Substitutions in a minibinder against a GyrI-like protein

The target is a GyrI-like domain-containing protein from Hyphomicrobiales.

Target sequence: MIEIVTLPEMVAIGIDIKARWEELHEAVPAAWARLHAAGTGAQSFLEASLGHHDGIHHELVGYLAAGKSETPDGMVRIVIAEQRYLKLRHEGPLKTIPQSYRRLYDHGERMGLRLTDFMLDFGYRAGLPEGPHELYVALAAEPLQLGG

Starting binder: MTIFEVLEEIAKQNGIDLSDEKNLEIAKKLSDKHKEAFKKLKEETKGASEKDKFIKSKPFRSKGLYEYLFVNAVKKAKKQ

All structures and outcomes here come from computational prediction, and none has been tested experimentally.

1. The first mutant of the binder is Phe60→Leu/Glu67→Arg. Phe60, in helix 3, rests against the target's His25, and Glu67, in helix 4, against its Leu128. Predicted affinity is essentially unchanged, so the starting design remains the incumbent, the best so far. Leu60 only grazes the target's His25 and Pro29, while Arg67 brushes His36, Ala126 and Gly127. Neither original contact seems essential, although opposing effects could cancel in a double mutant.

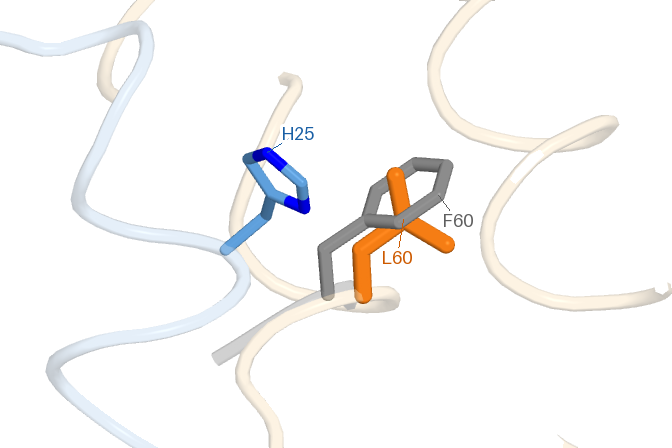
Phe60→Leu beside the target's His25, with the old side chain in gray, the new one in orange and target residues in blue. Only one of the repeated predictions is pictured each time, with dashes for its possible hydrogen bonds; the text follows the consensus of the predictions, so the two can differ.

2. Phe38→Ile replaces an aromatic ring in helix 2 that lies across the target's Trp21, Glu22 and His25. Predicted affinity falls, and Phe38 stays. Ile38 reaches only His25, and the binder's Arg61 loses a backbone hydrogen bond to the target's Trp32. Both side chains are hydrophobic, so shape is the likely issue: a short, branched residue cannot span the surface that a flat ring covers.

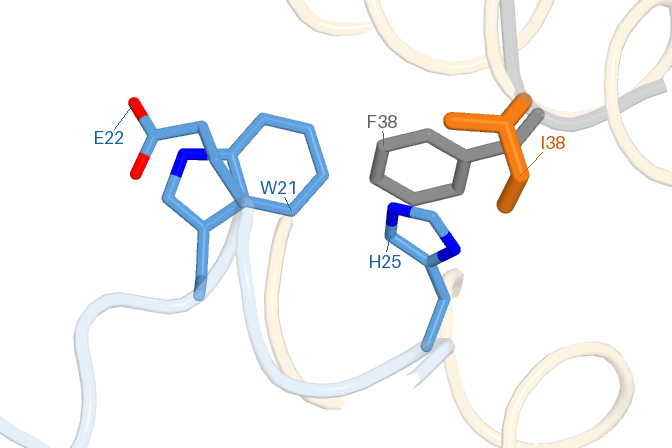
Phe38→Ile with the target's Trp21, Glu22 and His25.

3. Glu50→Gln removes a charge from helix 3, where the glutamate contacts the target's His52 and His57 and hydrogen-bonds to the latter. The prediction hardly moves, and the incumbent stands. Gln50 leaves both histidines and just skims the target's Trp21. The hydrogen bond apparently adds little, perhaps because water can satisfy these polar groups about as well.

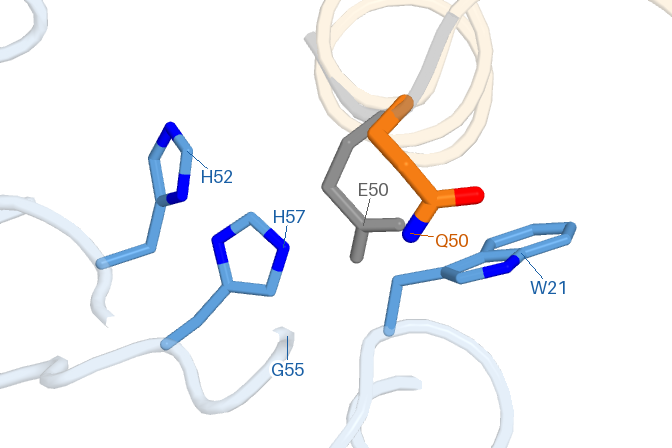
Glu50→Gln with the target's Trp21, His52, Gly55 and His57.

4. Next comes Lys51→Arg/Gly64→His. Lys51, in helix 3, lies against the target's Tyr105 and forms a salt bridge with Asp117; Gly64, in helix 4, is only in faint contact with the target's Leu128 and Glu130. The result is a predicted gain, and this mutant becomes the incumbent. Arg51 keeps the lysine's partners. His64 meets the target's Trp32, His36 and Tyr124 and hydrogen-bonds to the backbone of Arg125. Filling the space beside a glycine is a plausible explanation, but neither substitution is tested alone, so the credit belongs to the pair.

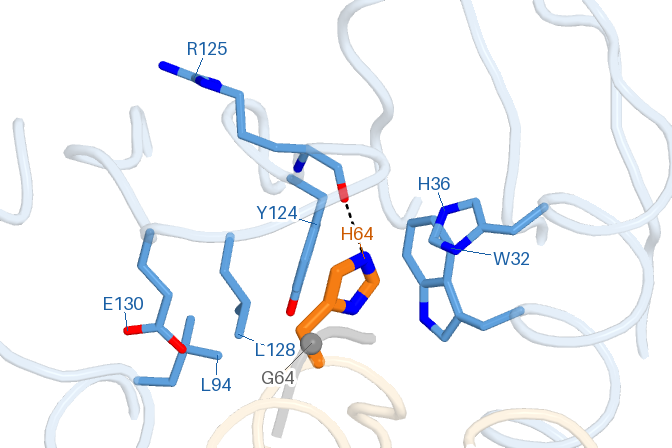
Gly64→His among the target's Trp32, His36, Leu94, Tyr124, Arg125, Leu128 and Glu130.

5. Glu67→Arg now appears by itself, at a position that in the incumbent merely brushes the target's Ala126 and Leu128. Predicted affinity falls, and Glu67 is retained. Arg67 makes only glancing contact with the target's His36 and Ala126, while the binder's Lys63 and His64 lose interactions with His36 and its Val71 leaves Leu128. Arginine may disturb these neighbors. It was tolerated alongside Leu60 before His64 arrived, so its cost seems to depend on context.

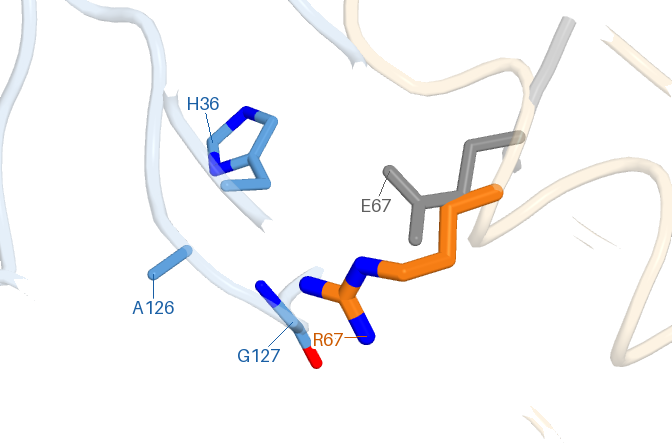
Glu67→Arg near the target's His36, Ala126 and Gly127, with the old binder superimposed on the new pose.

6. In Ile55→Gln/Val71→Pro, the isoleucine of helix 3 starts out nestled among the target's Pro98, Tyr101, Tyr105 and Met119, and the valine of helix 4 touches Leu128. This pair brings a predicted loss and is set aside. Gln55 keeps only Tyr101, and Pro71 has no lasting contact with the target. A polar amide is a poor match for a hydrophobic patch, and proline lacks the backbone NH that a helix uses for hydrogen bonding. Either could be responsible.

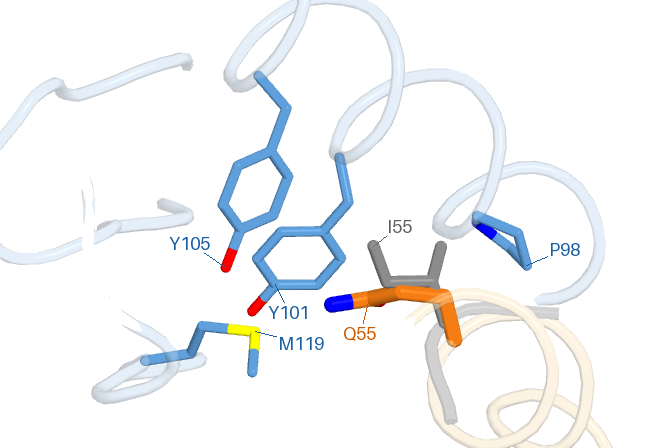
Ile55→Gln with the target's Pro98, Tyr101, Tyr105 and Met119.

7. Gln13→Leu/Leu65→Ser changes helices 1 and 4. Gln13 hydrogen-bonds to the backbone of the target's Ala33, and Leu65 lightly touches its Leu94. Predicted affinity drops, leaving the incumbent in place. Leu13 settles against the target's His36 and Ala37 but cannot make the side-chain hydrogen bond, and Ser65 stays marginally in touch with Leu94. The binder's His64 also loses its bond to the target's Arg125 backbone. Lost hydrogen bonds or a less well supported helix 4 might explain the drop.

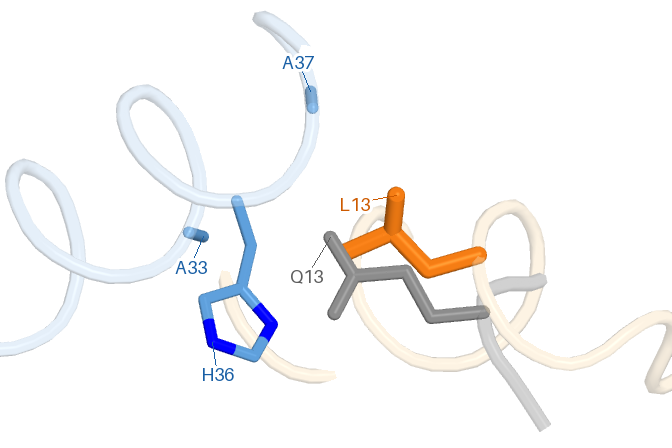
Gln13→Leu with the target's Ala33, His36 and Ala37.

8. Lys58→Ile/Lys63→Val exchanges two lysines for branched hydrophobic residues. Lys58, in helix 3, forms salt bridges with the target's Glu47 and Asp121, hydrogen-bonds to Tyr124 and lies along Ile97 and Pro98. Lys63, in helix 4, contacts the target's Pro29, Trp32 and Ala33 and hydrogen-bonds to His36. The outcome is a predicted loss, and both lysines stay. Ile58 touches just Ile97 and Tyr101, and Val63 just Pro29 and Trp32. Depriving the acidic pair of a positive partner may be costly, though the shorter reach at 63 could matter too.

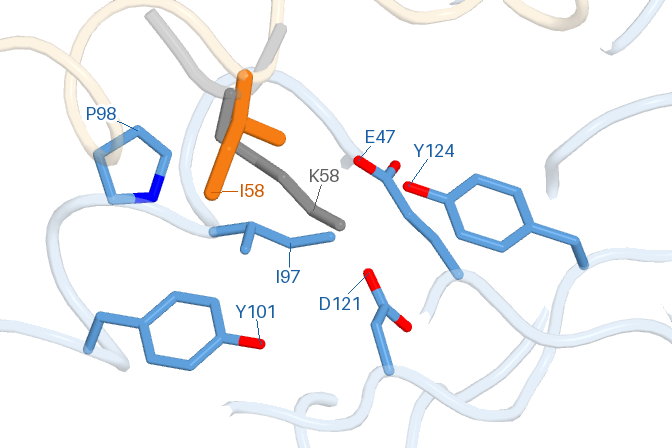
Lys58→Ile with the target's Glu47, Ile97, Pro98, Tyr101, Asp121 and Tyr124.

9. Ser31→Ala alters a helix 2 residue that has no persistent contact with the target. Predicted affinity holds level, and the substitution is not kept. Ala31 makes no contact either. Alanine generally favors helices more than serine does, but no benefit shows here.

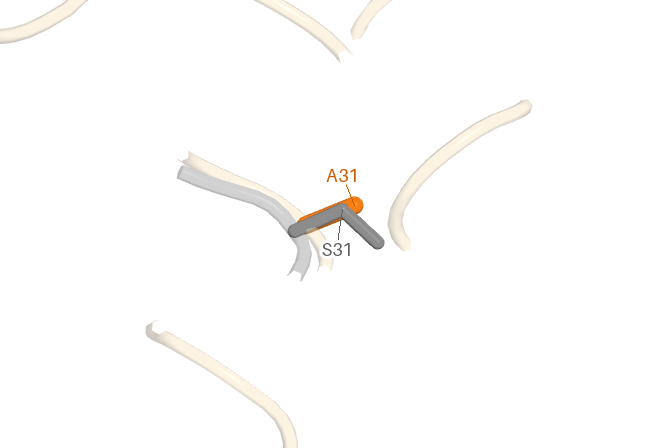
Ser31→Ala, with no target residue close enough to be drawn.

10. Lys63→Tyr revisits the lysine that runs past the target's Pro29, Trp32 and Ala33 to hydrogen-bond with His36. Predicted affinity rises, and the new incumbent carries Tyr63 along with Arg51 and His64. The tyrosine lies against the same target residues, while the binder's His64 takes over hydrogen bonding to His36. A broad, rigid ring probably covers this largely nonpolar helix face better than a flexible lysine or a small valine. The gain comes even though the binder's Gln13 loses its bond to Ala33, which suggests that bond is dispensable.

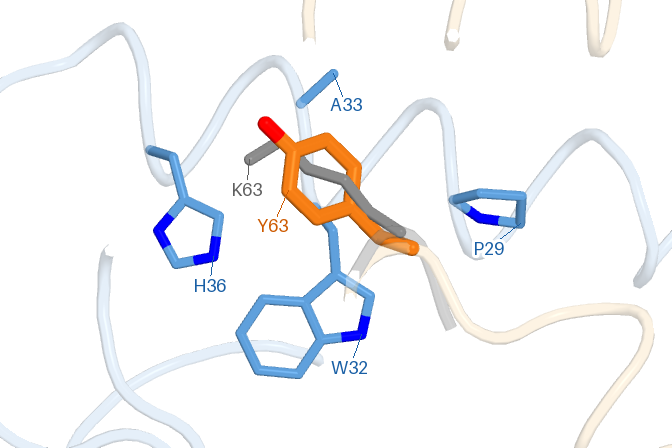
Lys63→Tyr with the target's Pro29, Trp32, Ala33 and His36.

11. Ile3→Phe/Phe54→Tyr enlarges two side chains. Ile3, in helix 1, skims the target's His25, Glu26 and Pro29; Phe54, in helix 3, sits among its Leu24, Ser49, His57, Glu59 and Met119. There is no clear change in predicted affinity, so neither is adopted. Phe3 rests on Pro29, and Tyr54 keeps the old ring's neighbors while adding a hydrogen bond to Glu59. That bond may only repay the cost of taking a hydroxyl out of water.

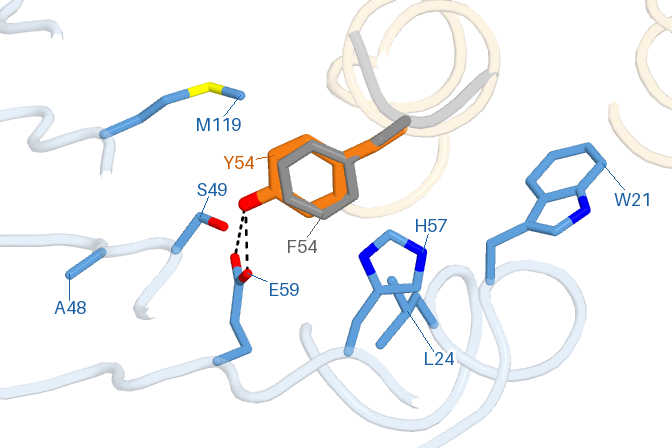
Phe54→Tyr with the target's Trp21, Leu24, Ala48, Ser49, His57, Glu59 and Met119.

12. The mutant Lys42→Arg/Glu67→Gln involves a helix 2 lysine that leans on the target's Trp21 and the glutamate now grazing its Gly127 and Leu128. Predicted affinity stays about the same, as does the incumbent. Arg42 adds contact with the target's Glu22, and Gln67 sits more firmly on Leu128. Meanwhile the binder's Lys53 and Ser57 lose hydrogen bonds to Trp21, so the changes may offset one another.

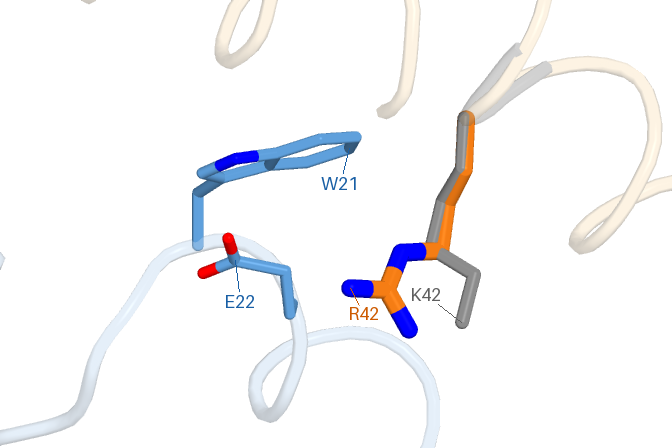
Lys42→Arg with the target's Trp21 and Glu22.

13. Phe60→Gln puts a polar residue in place of a ring that, in the incumbent, only just reaches the target's His25. The predicted effect is neutral, and Phe60 remains. Gln60 touches His25 just as lightly. Together with the earlier leucine mutant, this suggests that position 60 is peripheral and needs no aromatic ring.

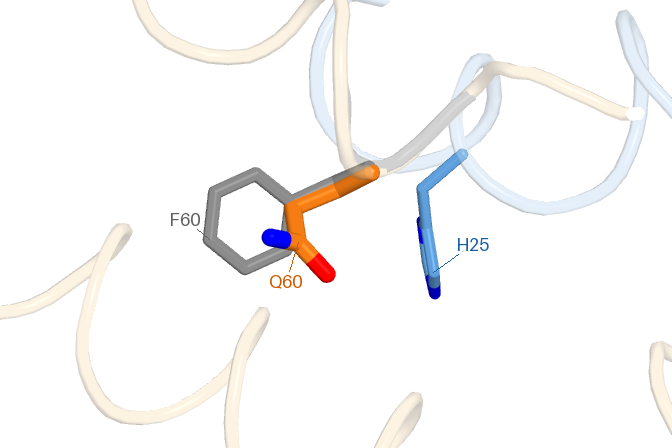
Phe60→Gln beside the target's His25.

14. Lys42→Ser/Glu67→Asp shortens both the side chain on the target's Trp21 and the one near its Gly127 and Leu128. Neither a gain nor a loss is predicted, and the incumbent carries on. Ser42 still touches Trp21, whereas Asp67 has no stable target contact. Position 42 thus seems to need neither length nor charge, and direct contact from 67 appears to count for little.

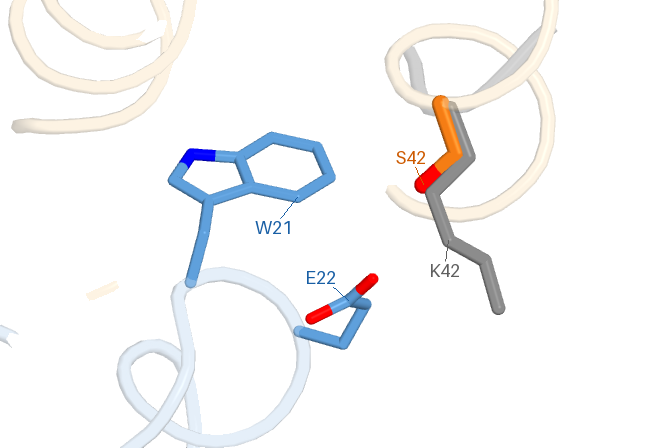
Lys42→Ser with the target's Trp21 and Glu22.

15. His64→Lys replaces the histidine that lies against the target's Trp32 and Tyr124 and hydrogen-bonds to His36. Predicted affinity is comparable, so His64 is kept. Lys64 finds a different arrangement, contacting the target's Leu94, Tyr124 and Glu130 and hydrogen-bonding to the backbones of Arg125 and Gly127. Carbonyl oxygens in a loop are natural partners for a lysine amine, and these bonds plausibly compensate for the lost ring contacts.

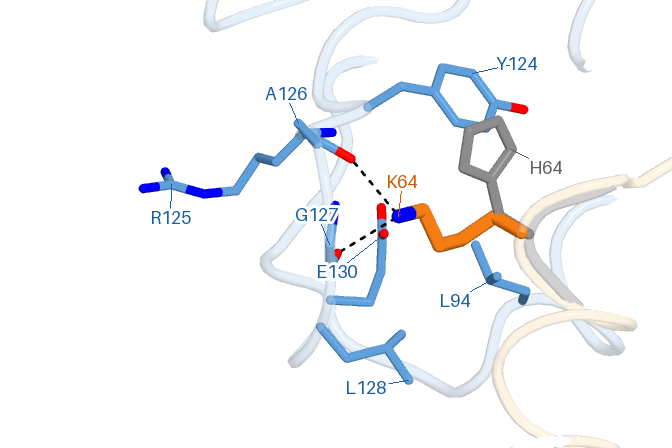
His64→Lys with the target's Leu94, Tyr124, Arg125, Ala126, Gly127, Leu128 and Glu130.

16. Phe54→Val removes the ring surrounded by the target's Leu24, Ser49, His57, Glu59 and Met119. Predicted affinity shows little change, and the incumbent is retained. Val54 touches only His57. The binder's Lys58 also shifts, giving up its salt bridge to the target's Glu47 and its packing against Ile97 and Asp121 while gaining a hydrogen bond to Ser49. The contacts do not explain this tolerance, a reminder that a residue with many neighbors need not be indispensable.

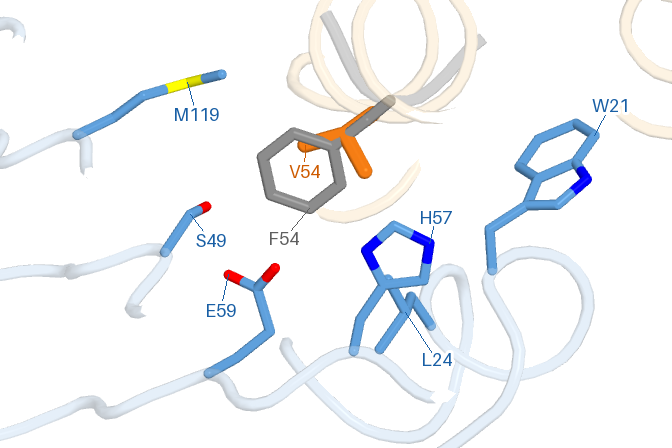
Phe54→Val with the target's Trp21, Leu24, Ser49, His57, Glu59 and Met119.

The best design overall is mutant 10, which differs from the start by Lys51→Arg/Lys63→Tyr/Gly64→His. Its predicted affinity is higher than the starting binder's, and its interface is modelled with confidence.

Final binder: MTIFEVLEEIAKQNGIDLSDEKNLEIAKKLSDKHKEAFKKLKEETKGASERDKFIKSKPFRSYHLYEYLFVNAVKKAKKQ

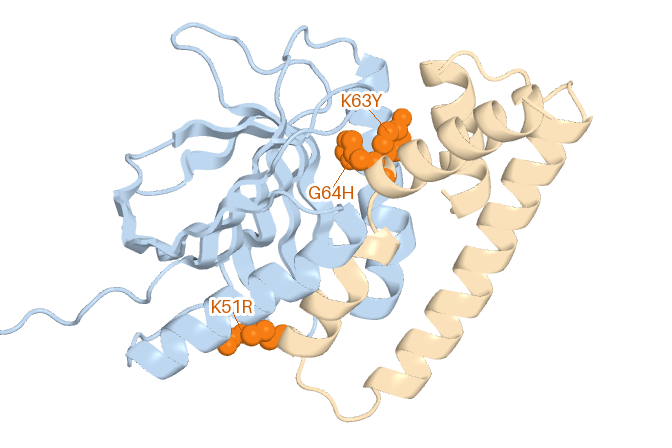
The whole final complex, with the target in pale blue, the binder in pale orange and the side chains that differ from the start as orange spheres.

The predictions favor a binder that covers the target's exposed helical surfaces with aromatic rings. The clearest cases are Tyr63 across the target's Pro29, Trp32, Ala33 and His36, and Phe38 across its Trp21, Glu22 and His25. At binder position 64, histidine and lysine do about equally well, each reaching the target's Tyr124 and offering hydrogen bonds nearby.

Along helix 3, the favored design has hydrophobic Ile55 in the target's Pro98, Tyr101, Tyr105 and Met119 patch, with positive charges facing acidic residues: Lys58 toward Glu47 and Asp121, and Arg51 toward Asp117. These preferences are less certain, since they rest on double mutants. Binder positions 3, 31, 42, 50, 54 and 60 accept the replacements tried, without a predicted gain.

The predictions argue against shrinking Phe38 to isoleucine and against arginine at 67 when His64 is present. They also disfavor, as pairs, a polar residue at 55 with proline at 71, leucine at 13 with serine at 65, and branched hydrophobic residues at 58 and 63.